# Fitting an antibody to an anti-sigma-factor antagonist

A phenylalanine sits amid the leucines and isoleucines of a largely helical surface, with lysines, an arginine and a run of serines nearby. This is the site on our target, an anti-sigma-factor antagonist from Methanomicrobiales.

Target sequence: MALCTVREKGDCLIVTLPVSLDHVEAMALEKELREYVAREPKALLCDMSGSEYISSSGLRVFLAIGKKAKESHVHFGVFALTKFVDHIISMTGFTQIIAIYDTEEAAVRAVSRL

Starting antibody Fv: VH: QVQLVQSGAEVKKPGESVKVSCKASGYTFTLYLMHWVRQAPGQGLEWMGWINPWDGKTQYNEKFKGRVTITADKSTSTAYMELSSLRSEDTAVYYCARGNLDLDYWGQGTTVTVSS VL: DIQMTQSPSSLSASVGDRVTITCKASQNIMDWLAWYQQKPGKAPKLLISSASDLESGVPSRFSGSGSGTDFTLTISSLQPEDFATYFCQQVLGSHRTFGQGTKVEIK

In silico complex, binder last:
């Protein structure tokens, strides 16, 4: 059973993440996201509007996916973060790997200019 | 075959500065934070700070009151830690360690001895 | 800053013993905790990430558990090479604070 829902919008794959990303879900999430990166879209964007927090296991998935995406020339970003999740990602210094956007519209617009 | 190779041991007097280097190889240097951690003789590990080699952003342990400066040279894949106004309690082994969260690879350590 | 308190500070054990080391955080850190092993004269070695995930090459006798504020490292059957000092570290806050360490000595 897939953890995520996926849709296309412009040149982007947009993936809606589950509410909670614990250890078990992180392993399945990494597998799903690797498959999306392998399609080599212009961008892979994660909708985090339903995600209330992120475990360290969940963040490691984003780091692994972001590094793989960079190797494959796929833009990787997240949007609609809670204040807490935004703070964590920002404090880890990973913004060169994981682009952060306020809204889906801002993210898609940024990708169109790539 | 990730490797972090540090510069050699240093003997310093109080009030002087020390600059330790950490040469990274076997991975993309700009994709990982580089941390500095020290360990006084018989003591635990003390986190000093990190640098993001991509943009030069740093975070420091406030205990060092601005005495520590961490830098990185992307062209040589080398991180540096400079500790100024040395005191005898700064005698320790200084480690570089890579990691965006936990520290999965460590340098061999650099012994800094501060004595009169 | 988030403070990490380990207990005990040292313990003596025999080969084959089950060893338990605890680590307590001053605030909720969820699963943002790592465990390290350090042998004399050597750099620390990462054992466990995310409180319970064994690093590649780490023997299965090591396990980590806990979340929130209370964490445990367990060695199910102590081996001669396991006599070392063990450190926890929180990786949630901007300071990546270590516990003070637990020295595991031969009895």

All structures here, and the direction of every binding change, are computed predictions that no measurement has confirmed. Antibody residues are marked VH or VL, while target residues have no prefix. Numbering is sequential along each chain.

## 1. VL L92A

VL L92A is predicted to diminish binding relative to the start. This CDR-L3 leucine rests against I88, and the alanine candidate cannot be placed reliably. Lost hydrophobic contact is a plausible cause, and leucine stays.

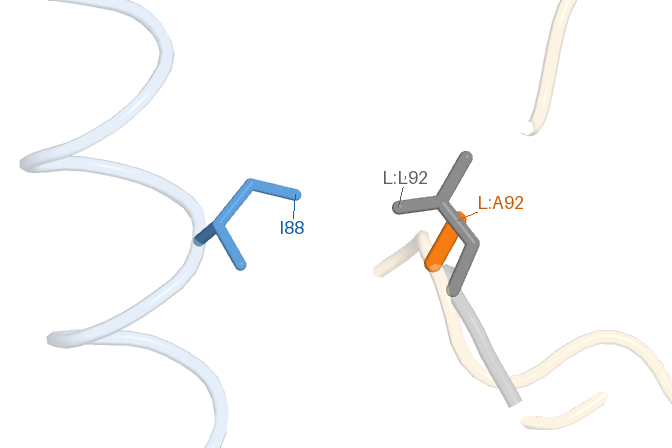
VL L92A beside I88, with the old side chain gray, the new one orange and the target's residues blue. Each close-up shows one of several predicted models, with close polar atoms joined by dashes; the text goes by what most predictions agree on, which may be fewer bonds.

## 2. VH T30N

Predicted binding also falls with VH T30N, which is dropped. The CDR-H1 threonine hydrogen-bonds to Q96 through its backbone, as asparagine could in principle. The new pose is uncertain, leaving the loss unexplained.

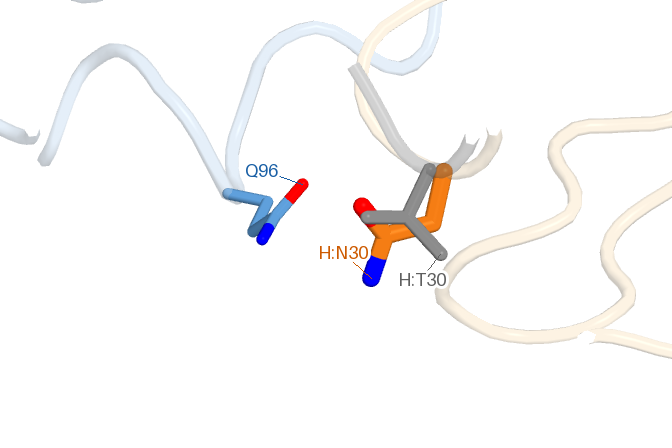
VH T30N beside Q96.

## 3. VH L33Q

VH L33Q is predicted to boost binding and becomes the running best. In CDR-H1, glutamine keeps leucine's contact with F94 and adds a hydrogen bond to the T92 backbone, which may explain the gain. Elsewhere, VL D53 gains a bond to S57 and VH L101 leaves R60.

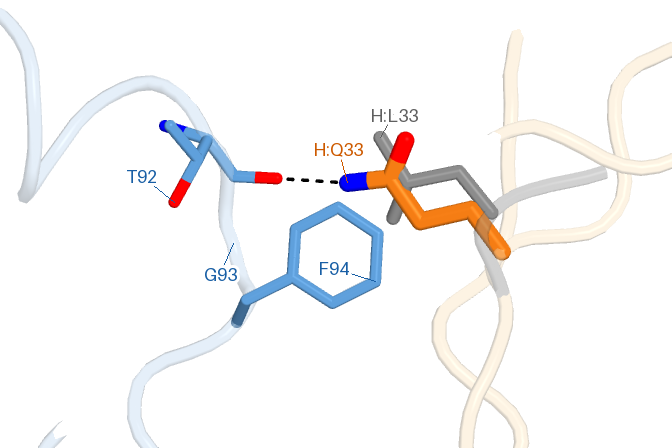
VH L33Q with T92, G93 and F94.

## 4. VL W32N + VL S49D

Together, VL W32N + VL S49D are predicted to diminish binding sharply, and neither is kept. The CDR-L1 tryptophan covers S55, S56, L59 and I88, while the framework serine hydrogen-bonds to R60. No dependable pose emerges for the pair. Removing the ring looks costly, but the replacements' effects cannot be separated.

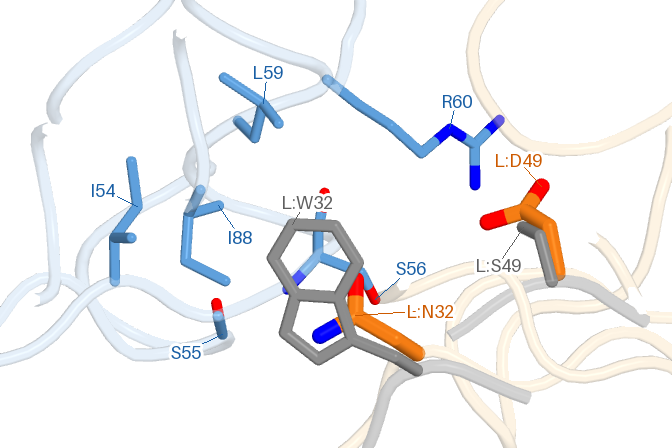
VL W32N + VL S49D overlaid on the earlier pose, with S55, S56, L59, R60 and I88.

## 5. VH L31I

VH L31I diminishes predicted binding and is set aside. This CDR-H1 leucine lies against K67, K70 and I97. Isoleucine branches closer to the backbone and may fit less well, though its pose is too uncertain to tell.

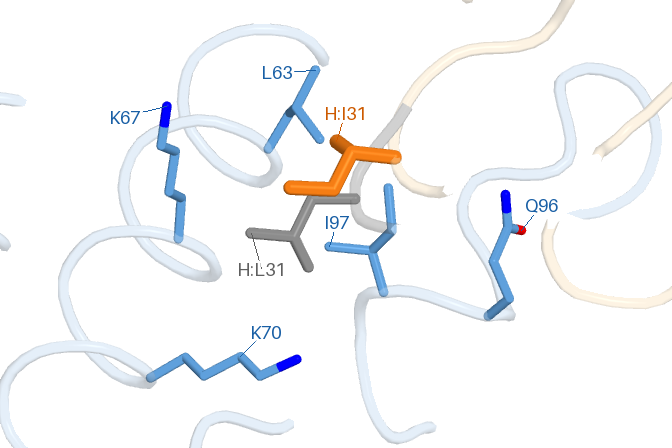
VH L31I among K67, K70 and I97.

## 6. VH N100D

A predicted boost makes VH N100D the running best. The CDR-H3 asparagine only grazes L63 and K67, whereas aspartate forms a salt bridge with K67 and settles against L63 and F94. The side chains are similar in size, so charge is the likely benefit.

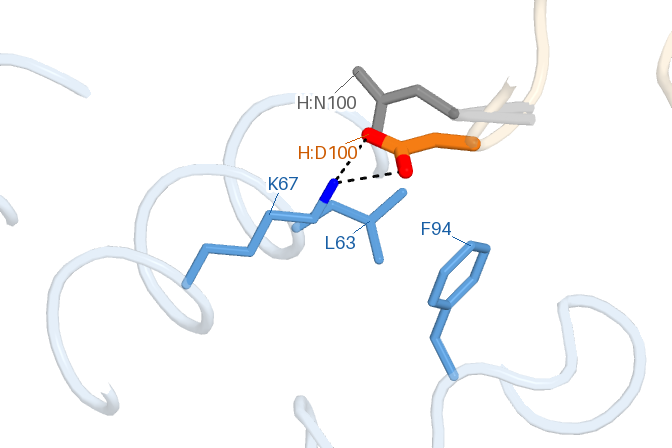
VH N100D with L63, K67 and F94.

## 7. VH D100L

VH D100L is predicted to diminish binding greatly, so aspartate stays. Leucine still touches F94, but the L63 contact and K67 salt bridge disappear, and the antibody shifts. Hydrophobic bulk apparently cannot substitute for the charge pair.

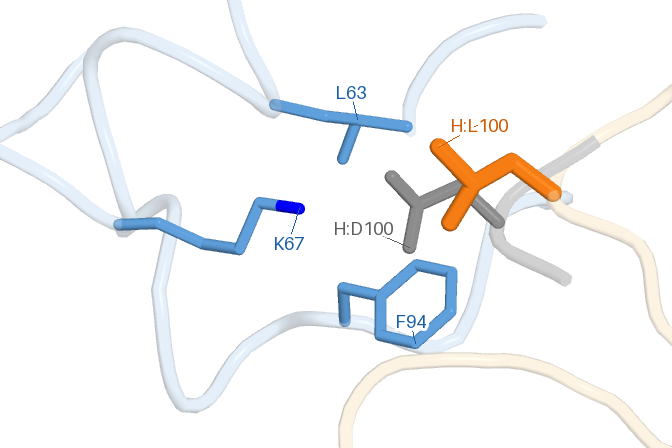
VH D100L with L63, K67 and F94.

## 8. VL W32F

VL W32F boosts predicted binding and is carried forward. Phenylalanine covers S55, S56, L59 and I88, just as tryptophan does. Elsewhere, VH W54 meets K70 and VL S49 loses its bond to R60. The smaller ring may sit more comfortably, although the local contacts do not show why.

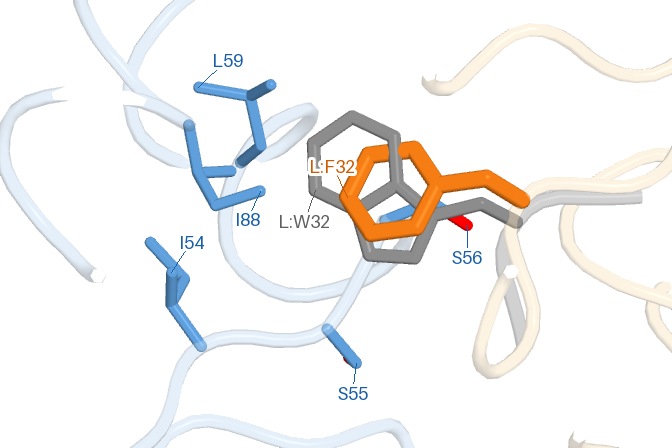
VL W32F against S55, S56, L59 and I88.

## 9. VH Y32E

With VH Y32E, predicted binding is essentially unchanged, and tyrosine stays. In CDR-H1, packing against K67 gives way to a salt bridge. That gain may be offset as VH Q33 and VH N52 lose their bonds to the T92 and G93 backbone.

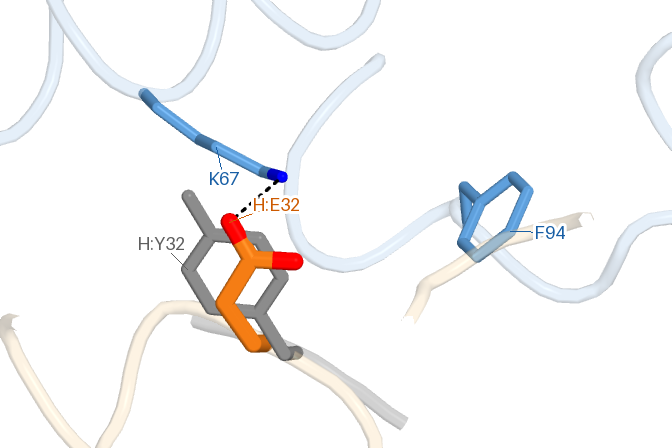
VH Y32E near K67 and F94.

## 10. VH Q33N

VH Q33N is predicted to leave binding about level, so the running best stands. The shorter amide preserves both the T92 backbone bond and the F94 contact, suggesting either length serves. New contacts elsewhere, including a salt bridge from VL E55 to R60, bring no evident net benefit.

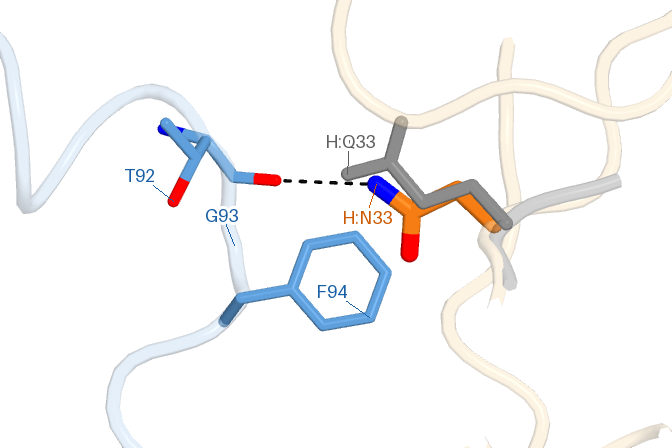
VH Q33N with T92, G93 and F94.

## 11. VH Q33L + VH D100E

VH Q33L + VH D100E is predicted to boost binding greatly, and this candidate becomes the running best. The restored leucine trades the T92 bond and F94 contact for packing against I97. Glutamate retains aspartate's K67 salt bridge and its contacts with L63 and F94.

Next door, VH L101 now also reaches L63 and F94. The longer acid might let the loop settle while still holding K67, but neither replacement can be credited alone.

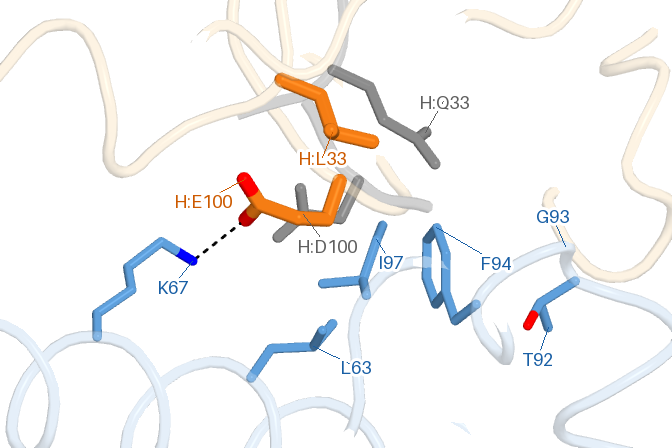
VH Q33L + VH D100E with L63, K67, T92, F94 and I97.

## 12. VL D31G

Predicted binding drops steeply with VL D31G, which is discarded. The CDR-L1 aspartate nestles against S56, hydrogen-bonding to its side chain and backbone. Glycine keeps only the bond made by its own backbone. Losing this polar network probably matters, and added loop flexibility may contribute.

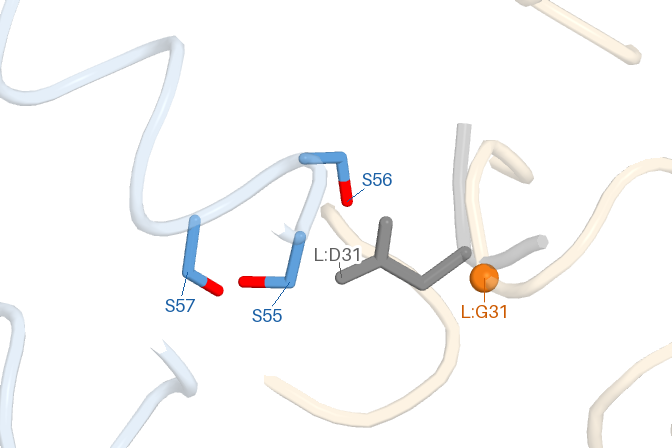
VL D31G beside S55, S56 and S57.

## 13. VH W54Y

VH W54Y is expected to diminish binding substantially, so tryptophan remains. Its large ring in CDR-H2 lies against K70, while tyrosine meets Q96 instead. VH L31 also loses K70 and E71, suggesting that reduced coverage of this helix outweighs new contacts around G93 and F94.

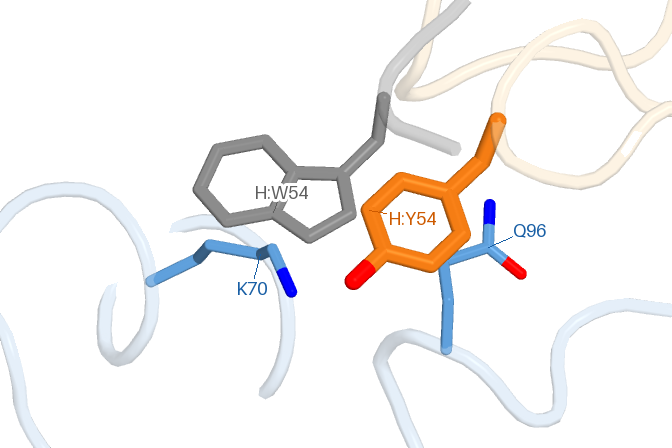
VH W54Y with K70 and Q96.

## 14. VL F32H

A large predicted loss of binding rules out VL F32H. Histidine hydrogen-bonds to the backbone at I54 and S56 and still touches S56, but gives up S55, L59 and I88. These polar bonds seem a poor exchange for covering hydrophobic side chains.

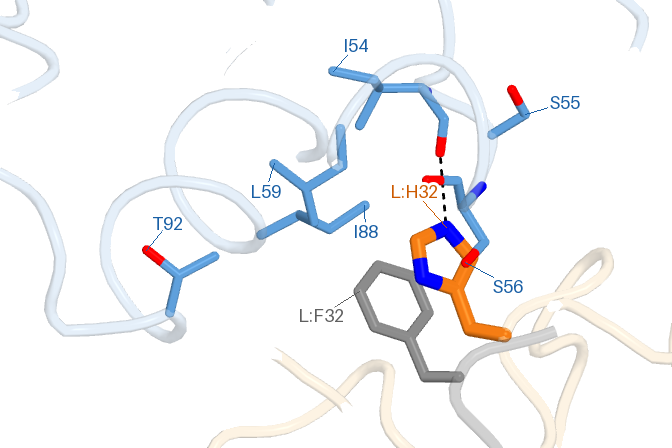
VL F32H with I54, S55, S56, L59 and I88.

## 15. VH E100A

VH E100A is predicted to diminish binding severely, and glutamate is retained. Alanine touches F94 but loses L63 and the K67 salt bridge, and the pose moves. As with leucine here, the missing charge is a likely cause.

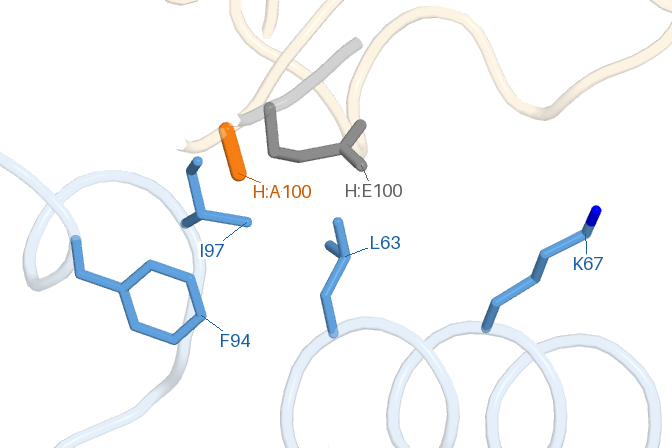
VH E100A with L63, K67, F94 and I97.

## The overall best

Candidate 11 is the overall best, with much stronger predicted binding than the start and a confidently modelled interface. Because VH position 33 returns to leucine, its net replacements are VH N100E + VL W32F.

Final sequence: VH: QVQLVQSGAEVKKPGESVKVSCKASGYTFTLYLMHWVRQAPGQGLEWMGWINPWDGKTQYNEKFKGRVTITADKSTSTAYMELSSLRSEDTAVYYCARGELDLDYWGQGTTVTVSS VL: DIQMTQSPSSLSASVGDRVTITCKASQNIMDFLAWYQQKPGKAPKLLISSASDLESGVPSRFSGSGSGTDFTLTISSLQPEDFATYFCQQVLGSHRTFGQGTKVEIK

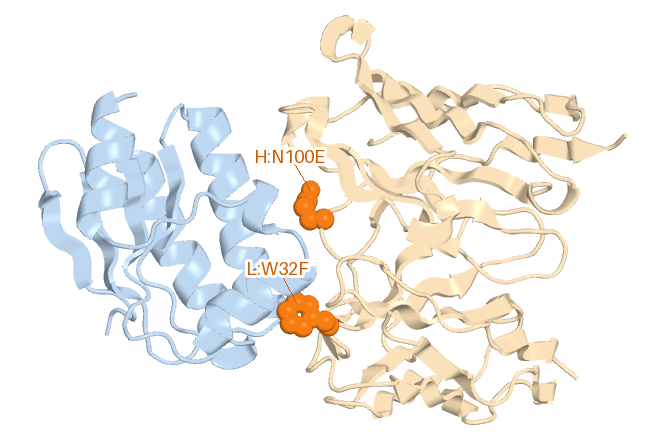
The final complex, with the target pale blue, the antibody pale orange and the side chains of VH N100E + VL W32F as orange spheres.

## What this target wants

The predictions favor an acid at VH 100, pairing with K67 while lying against L63 and F94. At VL 32 they favor a nonpolar aromatic ring over L59 and I88, with phenylalanine the best tried. Around these, they prefer aspartate at VL 31 for S56, tryptophan at VH 54 for K70, and leucines at VH 31 and VL 92.

VH 33 appears more tolerant, accepting leucine or an amide depending on its surroundings. VH L101 supplies hydrophobic packing and VH D102 pairs with R60, though neither is varied here.

The models argue against removing the charge at VH 100, making VL 32 polar, trimming VL 31, VL 92 or VH 54, and even the modest swaps VH T30N and VH L31I. A new hydrogen bond or salt bridge seems most useful when the surrounding contacts survive.